# Mutating a nanobody against a YlbF family regulator

The target was a YlbF family regulator from Alicyclobacillus, and the binder was a 121-residue nanobody. All structures and binding effects described here were computed, not measured.

Target sequence: MNPHDKAHELIRAIRESDAFSRAKKAKQSIEQDESTKRMVQDFKRRQFQLQAKQMMGQSVTDEEMSQMQKLSDVIGLNMDARTYLQADMELQVLVMDVQKLLSDLLNEVSLLSLEEIYKEMGQSQ

Starting design: QVQLVESGGALVQPGGSLRLSCAASGFTVSLYYVRWYRQAPGKEREWVAYIFNLFSYSSYEDSVKGRFTISRDDARNTVYLQMNSLKPEDTAVYYCAKRAFNAFAGSDRSWGQGTQVTVSS

Structure prediction before any mutation:
């Protein structure tokens, strides 16, 4: 059994999935409106930043959460933004399931996890 | 420390209802994808439902649609699974887990001991 060949088969299966098709279509639609696209990009960028803070053992402030909630409320009023984020999430769930299998395999032999690295980075600041 | 603690599992008759709780500490549930899984004796762990981000988007595995409802209480940093019309095939240990919204952030494996749900007459 060749893992490389099986990985290509997995990628083909994901590309052919309903989740990928919906995400691709939603991305194409949102790209027609630059302000909506920027709003979604800003939301995802901020969410990633806050998640990274928490992975490093740092707290998210009330102000940071309030700013995220306000952005989420604005996005909630925009159908194209909602549709993209939902489609993107469904695709991320599919990919995360695969990534969890791979991460679990690597953790069987790892001496240092990514979670531990992020915590060490937060403590050194 | 990141922790997820499942509770609320019980023995219940077919057709009954239960509400499971997933109490989180060390992270903010609304910033993450939180998913319920279950594992029946001798079977693989399977996903059940998930809830995602600040606009409370949720999704369900086909066999539980219409019977289970996932929800979130941000003030308590807790995710719930309301299970109605329970069937014997719902018997399992139920676990919750979190994942970063970004698929490239790696694996989170915060699994508690789970909570046992048994549906039996």
């Amino acid at each position: 059994m060749n893992p490389h060949d099986k990985a290509h088969e997995l990628i083909r299966a994901i590309r052919e999935s309903d989740a990928f098709s919906r995400a691709k279509k939603a991305k194409q639609s949102i790209e027609q409106d630059e302000s909506t696209k920027r709003m979604v990009q800003d939301f995802k960028r901020r969410q990633f930043q806050l998640q990274a803070k928490q992975m490093m053992g740092q707290s998210v402030t009330d102000e940071e959460m309030s700013q995220m909630q306000k952005l989420s409320d604005v996005i909630g009023l925009n159908m194209d933004a909602r549709t993209y984020l939902q489609a993107d999430m469904e695709l991320q769930v599919l990919v995360m399931d695969v990534q969890k299998l791979l991460s679990d395999l690597l953790n069987e032999v790892s001496l240092l996890s990514l979670e531990e690295i992020y915590k060490e980075m937060g403590q050194s600041q | 420390q990141v922790q997820l603690v499942e509770s609320g599992g019980a023995l219940v008759q077919p057709g009954g209802s239960l509400r499971l709780s997933c109490a989180a500490s060390g992270f903010t549930v609304s910033l993450y994808y939180v998913r319920w899984y279950r594992q029946a004796p001798g079977k693989e762990r399977e996903w059940v439902a998930y809830i995602f981000n600040l606009f409370s988007y949720s999704s369900y595995e086909d066999s539980v649609k219409g019977r289970f409802t996932i929800s979130r209480d941000d003030a308590r940093n807790t995710v719930y699974l309301q299970m109605n019309s329970l069937k014997p095939e719902d018997t399992a240990v139920y676990y919750c887990a979190k994942r970063a919204f970004n698929a490239f952030a790696g694996s989170d494996r915060s699994w508690g001991q789970g909570t046992q749900v048994t549906v039996s007459s």

Numbering runs sequentially along each chain, without an antibody numbering scheme. The starting design set all three binding loops against the target's helices. In CDR1, Thr28, Leu31 and Tyr32 gathered around target Gln51, Gln54 and Met65, while binder Arg35 formed a salt bridge with target Asp97. CDR2 covered a largely hydrophobic surface including target Phe43, Ile75, Leu85 and Met89. CDR3 reached target Phe48, Met96 and Lys100. Each new design was made from, and compared with, the best so far, called the parent sequence.

1. The first design changed leucine 31 to arginine, tyrosine 57 to leucine and arginine 99 to phenylalanine. Leu31 had touched target Leu50, Val60 and Met65; Tyr57, target Gln86, Met89 and Glu90; and Arg99, target Met96 and Lys100. Swapping in these mutations was predicted to leave a weaker binder, so the parent sequence stayed. Arg31 paired with target Asp62, but the nanobody shifted, Leu57 kept only target Met89 and Phe99 found no lasting partner. The lost packing probably outweighed the new salt bridge.

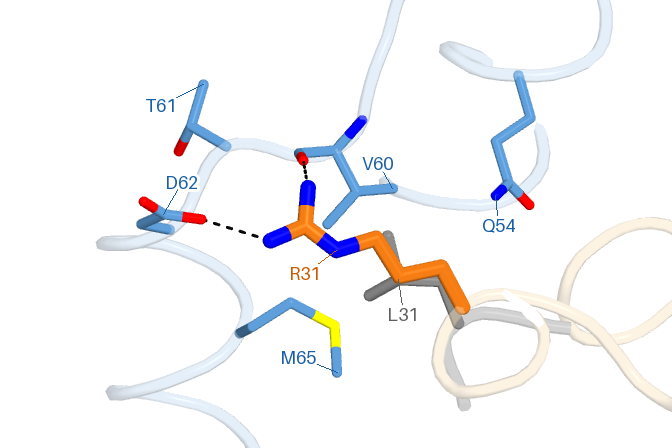
Leucine 31 (gray) to arginine (orange) among target Gln54, Val60, Asp62 and Met65 (blue), with the old binder overlaid on the new pose. Throughout, dashed lines are the polar contacts of just the one model drawn; the description keeps to bonds found in a majority of the models.

2. Next came tyrosine 33 to phenylalanine, tyrosine 57 to phenylalanine and arginine 109 to tyrosine. Tyr33 had rested on target Met89, Val93 and Met96, Tyr57 had hydrogen-bonded to target Glu90, and Arg109 had touched target Asn107. With these mutations, predicted affinity rose, and this became the parent sequence. Phe33 retained target Met89 and Val93, Phe57 settled against target Arg82, Leu85 and Gln86, and Tyr109 met target Lys100. Shedding hydroxyls may have suited this greasy surface, though no mutation was tested alone.

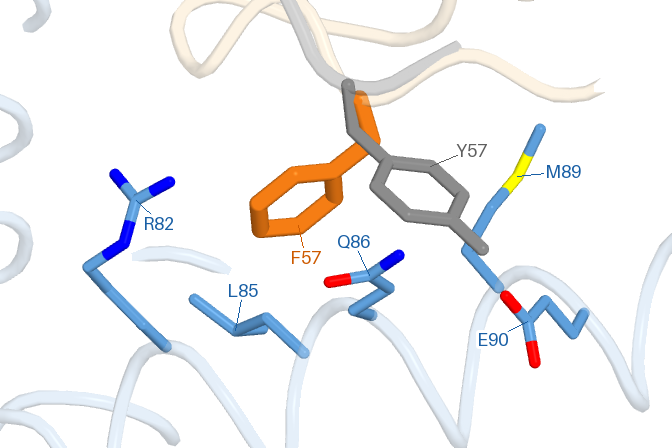
Tyrosine 57 to phenylalanine, with target Arg82, Leu85, Gln86, Met89 and Glu90.

3. This design changed leucine 31 to lysine and arginine 99 to histidine. Leu31 had lain against target Leu50 and Met65, and Arg99 had hydrogen-bonded to the backbone of target Met96. Modelled binding was essentially unaffected, and neither mutation was kept. Lys31 formed a salt bridge with target Asp62, His99 made no steady contact, and the nanobody moved, detaching its Thr28. Gains and losses may have cancelled.

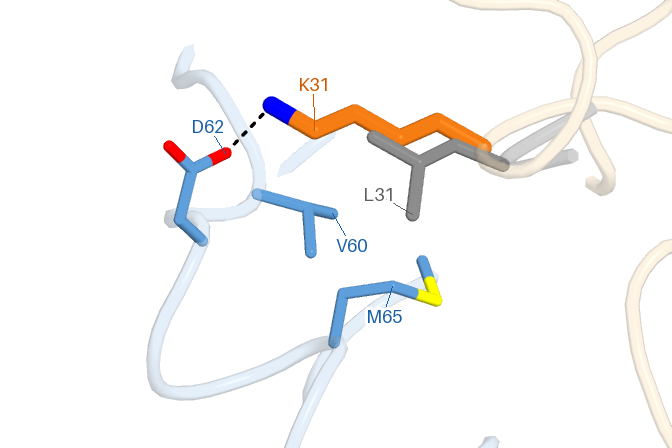
Leucine 31 to lysine near target Val60, Asp62 and Met65, with the old binder overlaid on the new pose.

4. The mutations were phenylalanine 52 to tyrosine, arginine 99 to tyrosine and alanine 100 to glycine. Phe52 had contacted target Met89 and Arg99 target Met96, while Ala100 had grazed target Met55 and Met96. Swapping them in left a binder predicted to be about equally good, so the parent sequence stood. Tyr52 kept the same partner, Gly100 remained peripheral, and Tyr99 lay against target Val93 and Met96 while hydrogen-bonding to Asp97. These seemed to be comparable interactions.

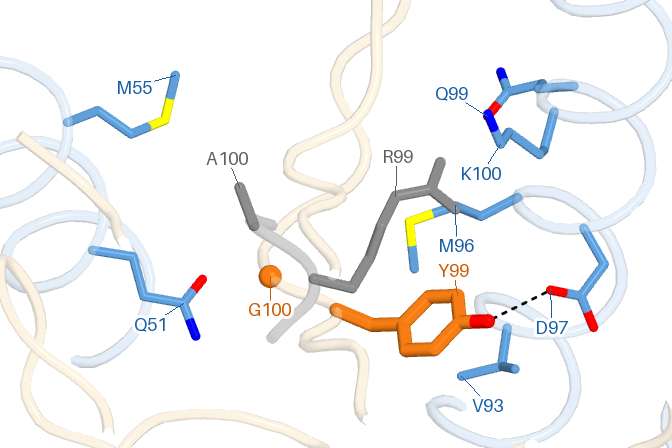
Arginine 99 to tyrosine and alanine 100 to glycine, with target Gln51, Val93, Met96 and Asp97.

5. This design combined serine 58 to threonine, arginine 99 to histidine and phenylalanine 101 to leucine. Ser58 had lacked a steady partner, Arg99 had held target Met96, and Phe101 had only brushed target Phe48, Gln51 and Gln92. When the binder carried all three, its computed affinity rose, making it the parent sequence. Leu101 nestled against target Gln92 and Met96, His99 also touched that methionine, and Thr58 stayed free. The flexible leucine plausibly fitted where the ring had not.

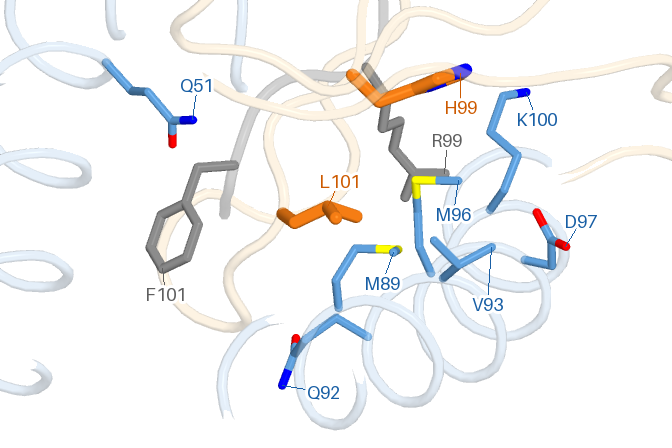
Phenylalanine 101 to leucine and arginine 99 to histidine, with target Gln92, Val93, Met96 and Asp97.

6. Here phenylalanine 57 to tryptophan, serine 107 to threonine and serine 110 to aspartate were examined. Phe57 had covered target Arg82, Leu85, Gln86 and Met89, while the serines had made little or no contact. Predicted binding was largely unchanged, and the design was set aside. Trp57 retained all those partners except Arg82, Thr107 skimmed the surface, and Asp110 sat near the like-charged target Glu115. A larger ring at position 57 appeared tolerable.

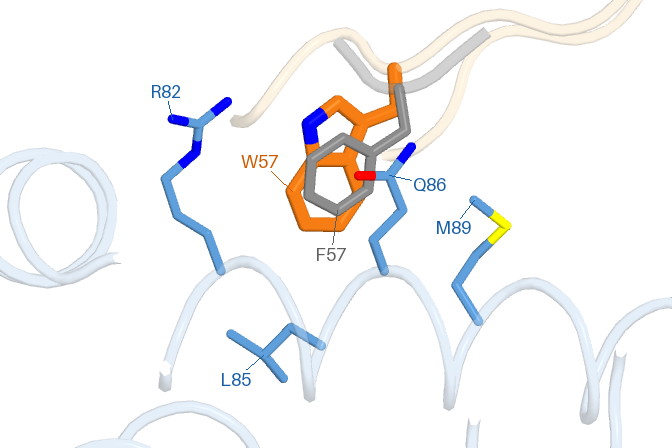
Phenylalanine 57 to tryptophan, with target Arg82, Leu85, Gln86 and Met89.

7. Next were asparagine 102 to aspartate and tyrosine 109 to aspartate. Asn102 had touched target Phe48 and hydrogen-bonded to Gln51; Tyr109 had leaned on target Met96 and Lys100. The swap gave a binder of similar expected strength and was not carried forward. Asp102 gained a salt bridge to target Lys44 and hydrogen bonds to Gln92, but approached the target's negatively charged Asp88. That repulsion, with the packing lost at binder position 109, may have offset the gains.

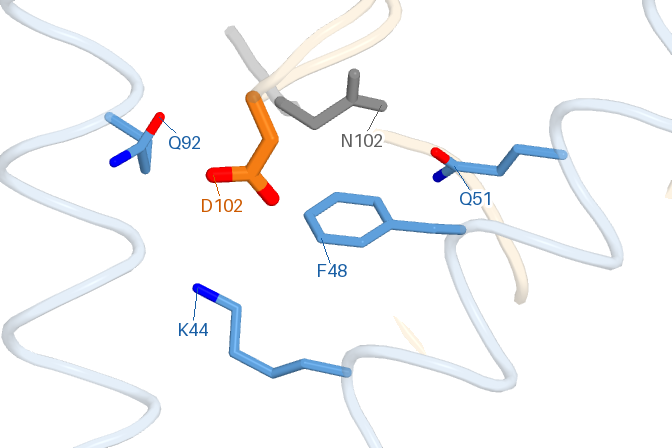
Asparagine 102 to aspartate, with target Lys44, Phe48, Gln51 and Gln92.

8. This design changed asparagine 53 to leucine, phenylalanine 55 to valine and asparagine 102 to serine. Asn53 had grazed target Phe43 and Gln47, Phe55 had spanned target Phe43, Ser72, Ile75 and Leu85, and Asn102 had engaged target Phe48 and Gln51. With these mutations, predicted affinity fell, and the parent sequence remained. None of the new residues made more than glancing contact. Valine was probably too short to replace the ring, although losing the Asn102 hydrogen bond could also have mattered.

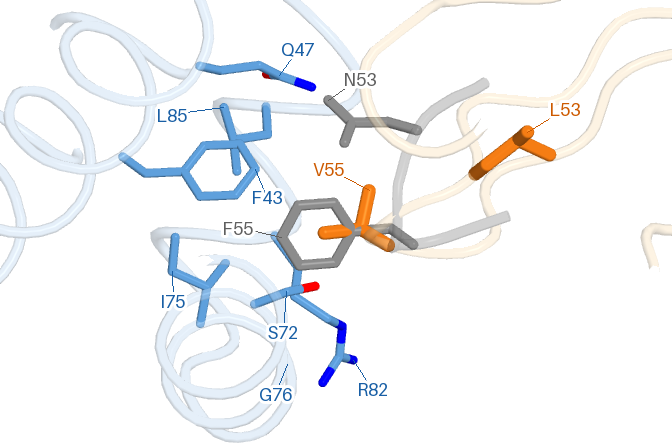
Phenylalanine 55 to valine and asparagine 53 to leucine, with target Phe43, Gln47, Ser72, Ile75 and Leu85.

9. Here leucine 31 to arginine was paired with asparagine 102 to aspartate. Leu31 had contacted target Leu50, Gln51 and Met65, and Asn102 target Phe48 and Gln51. Modelled binding was greatly diminished, and the pair was dropped. Arg31 reached target Asp62, Asp102 stayed by target Gln51, and the nanobody shifted, losing its Thr28 contacts. Because Asp102 had been tolerated in design 7, arginine was the likelier cause. However, lysine had accompanied a similar rearrangement without penalty in design 3, so the contacts did not fully explain the loss.

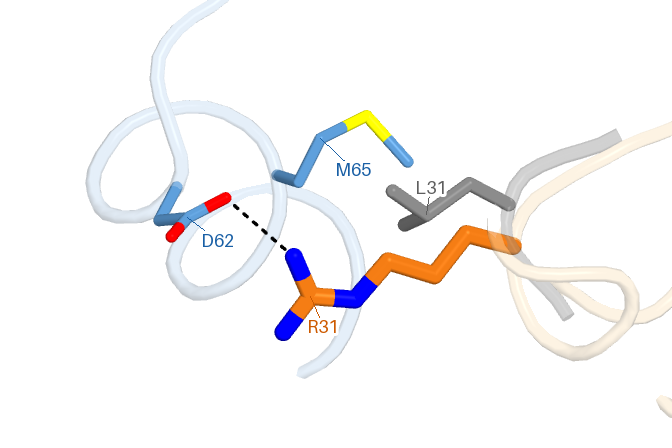
Leucine 31 to arginine near target Asp62 and Met65, with the old binder overlaid on the new pose.

10. The mutations were arginine 35 to tyrosine, tyrosine 50 to asparagine and leucine 54 to glycine. Arg35 had paired with target Asp97, Tyr50 had covered target Met89 and Val93, and Leu54 had met target Met68 and Ser72. Swapping them in was predicted to leave a far weaker binder, which was discarded. The pose changed and the salt bridge vanished. Tyr35 lay on target Met89 and Val93, Asn50 kept only the methionine, and Gly54 offered a backbone hydrogen bond to target Gln69. Losing charge pairing and hydrophobic bulk together was probably costly.

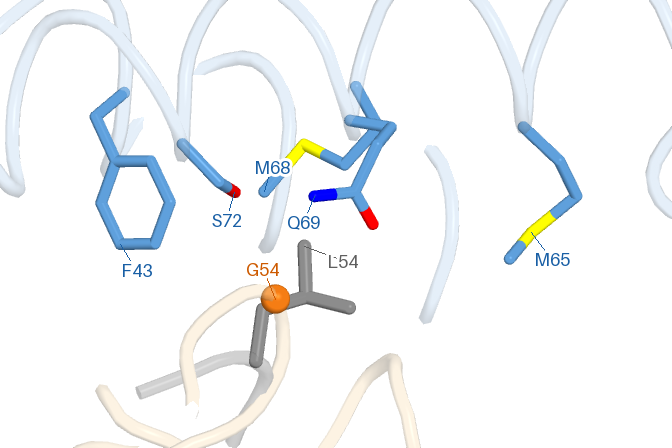
Leucine 54 to glycine, with target Phe43, Met65, Met68, Gln69 and Ser72.

11. This design changed phenylalanine 52 to leucine, phenylalanine 55 to isoleucine and leucine 101 to isoleucine. Phe52 had touched target Met89; Phe55, the patch around target Phe43 and Ile75; and Leu101, target Gln92 and Met96. With the binder carrying these, computed affinity declined, so the parent sequence stayed. Leu52 added target Leu85, but Ile55 lost target Phe43 and Ile75, and Ile101 turned toward target Gln47 and Gln51. As with valine, a branched aliphatic residue at position 55 seemed to lack the ring's reach.

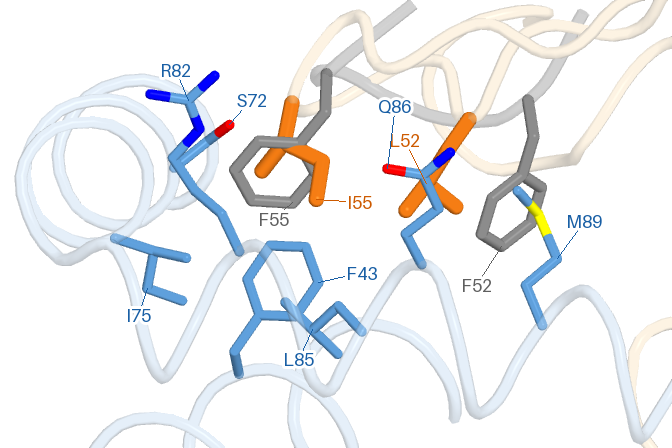
Phenylalanine 55 to isoleucine and phenylalanine 52 to leucine, with target Phe43, Ser72, Ile75, Leu85 and Met89.

12. Here leucine 31 to phenylalanine and phenylalanine 57 to asparagine were examined. Leu31 had sat against target Leu50 and Met65, and Phe57 along the target helix from Arg82 to Met89. Predicted binding was sharply reduced, and neither was kept. Phe31 touched only target Met65, Asn57 held only target Gln86, and binder Thr28 lost its contacts. The ring may have fitted poorly at position 31, while the small, polar asparagine left hydrophobic surface uncovered.

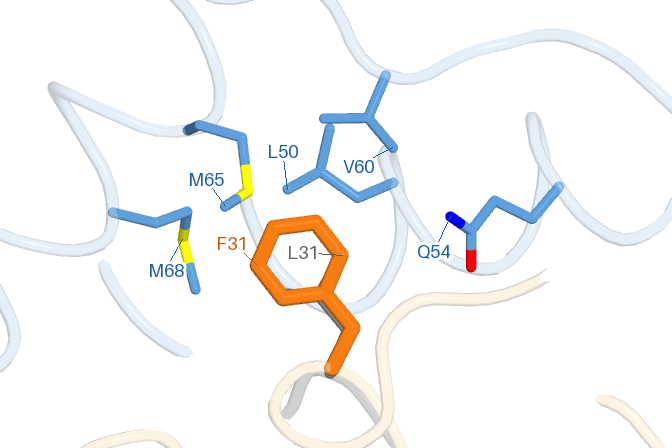
Leucine 31 to phenylalanine, with target Leu50, Gln54, Val60, Met65 and Met68.

13. Next came alanine 103 to glycine and glycine 106 to glutamine, at CDR3 positions without lasting target contacts. Swapping them in gave a binder predicted to be stronger, and it became the parent sequence. The Gly103 backbone hydrogen-bonded to target Gln92, and that of binder Ala100 to target Gln51, while Gln106 remained unengaged. Glycine's conformational freedom may have let the loop settle closer, though the two mutations were not separated.

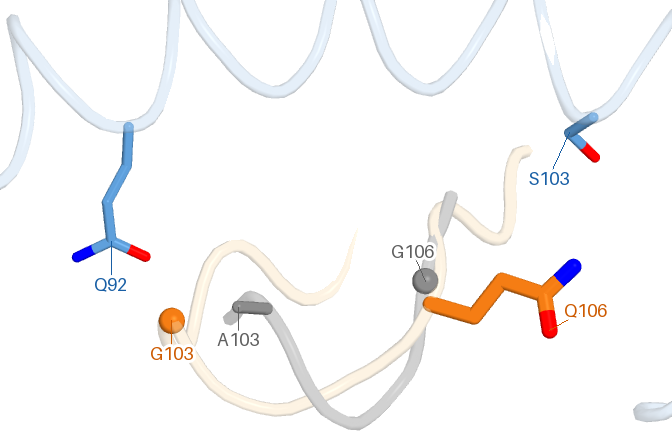
Alanine 103 to glycine and glycine 106 to glutamine, with target Gln92 and Ser103 and the old binder overlaid on the new pose.

14. This design changed threonine 28 to histidine, arginine 35 to threonine and histidine 99 to phenylalanine. Thr28 had engaged target Gln54 and Met65, Arg35 target Asp97, and His99 target Met96. With these mutations, expected affinity fell steeply, and the parent sequence was retained. His28 kept both partners but lost a backbone hydrogen bond, Phe99 still met target Met96, and Thr35 made no steady contact. The missing salt bridge, shared with design 10, was the likeliest cause.

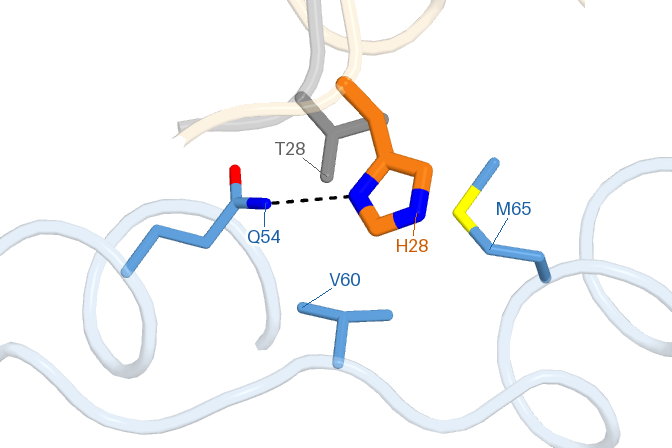
Threonine 28 to histidine, with target Gln54, Val60 and Met65.

15. Here the mutations were tyrosine 50 to phenylalanine, phenylalanine 52 to proline and serine 110 to threonine. Tyr50 had touched target Met89 and Val93, Phe52 had shared that methionine, and Ser110 had lacked a partner. Modelled binding was greatly weakened, and the design was dropped. Phe50 kept only target Val93, Pro52 still touched target Met89, and Thr110 stayed free. Binder Tyr32, Phe33 and Leu54 each lost an interaction, suggesting that proline's constrained backbone disturbed CDR2 and its neighbors.

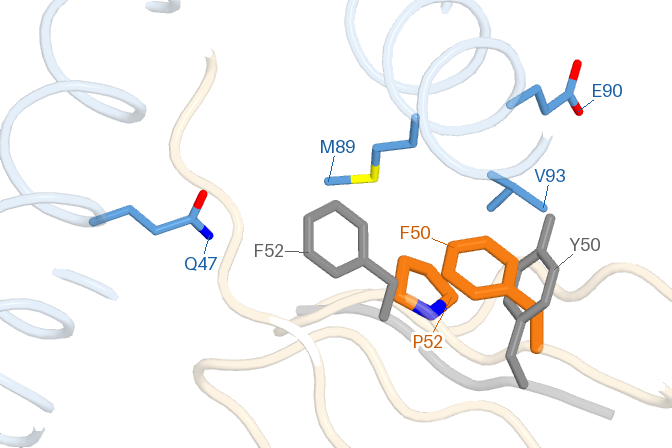
Tyrosine 50 to phenylalanine and phenylalanine 52 to proline, with target Gln47, Met89, Glu90 and Val93.

Design 13 was the best overall, combining its own mutations with those of designs 2 and 5. It was predicted to bind far better than the starting design, and its interface was modelled with confidence.

Final sequence: QVQLVESGGALVQPGGSLRLSCAASGFTVSLYFVRWYRQAPGKEREWVAYIFNLFSFTSYEDSVKGRFTISRDDARNTVYLQMNSLKPEDTAVYYCAKHALNGFAQSDYSWGQGTQVTVSS

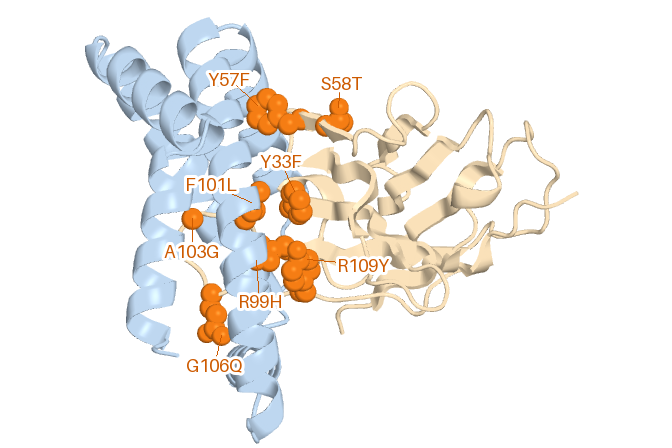
The final complex, with the target pale blue, the binder pale orange and side chains differing from the start as orange spheres.

The predictions favored broad hydrophobic coverage of the target's helices, supported by a few polar anchors. Because mutations came in groups, each positional preference remained an inference. In CDR2, the favored binder had Phe55 against target Phe43 and Ile75, aromatic rings at positions 52 and 57 around target Met89, and its original Tyr50 and Leu54. In CDR1, it kept Arg35 opposite target Asp97, Phe33 on target Val93, and Thr28, Leu31 and Tyr32 around target Gln51, Gln54 and Met65. In CDR3, it placed Leu101 and Tyr109 against target Met96 and a flexible Gly103 beside target Gln92, while position 99 accepted arginine, histidine or tyrosine. The predictions argued against removing Arg35, putting arginine or phenylalanine at binder position 31, or replacing the CDR2 rings with smaller side chains, and a new salt bridge never brought a net gain when packing was given up with it.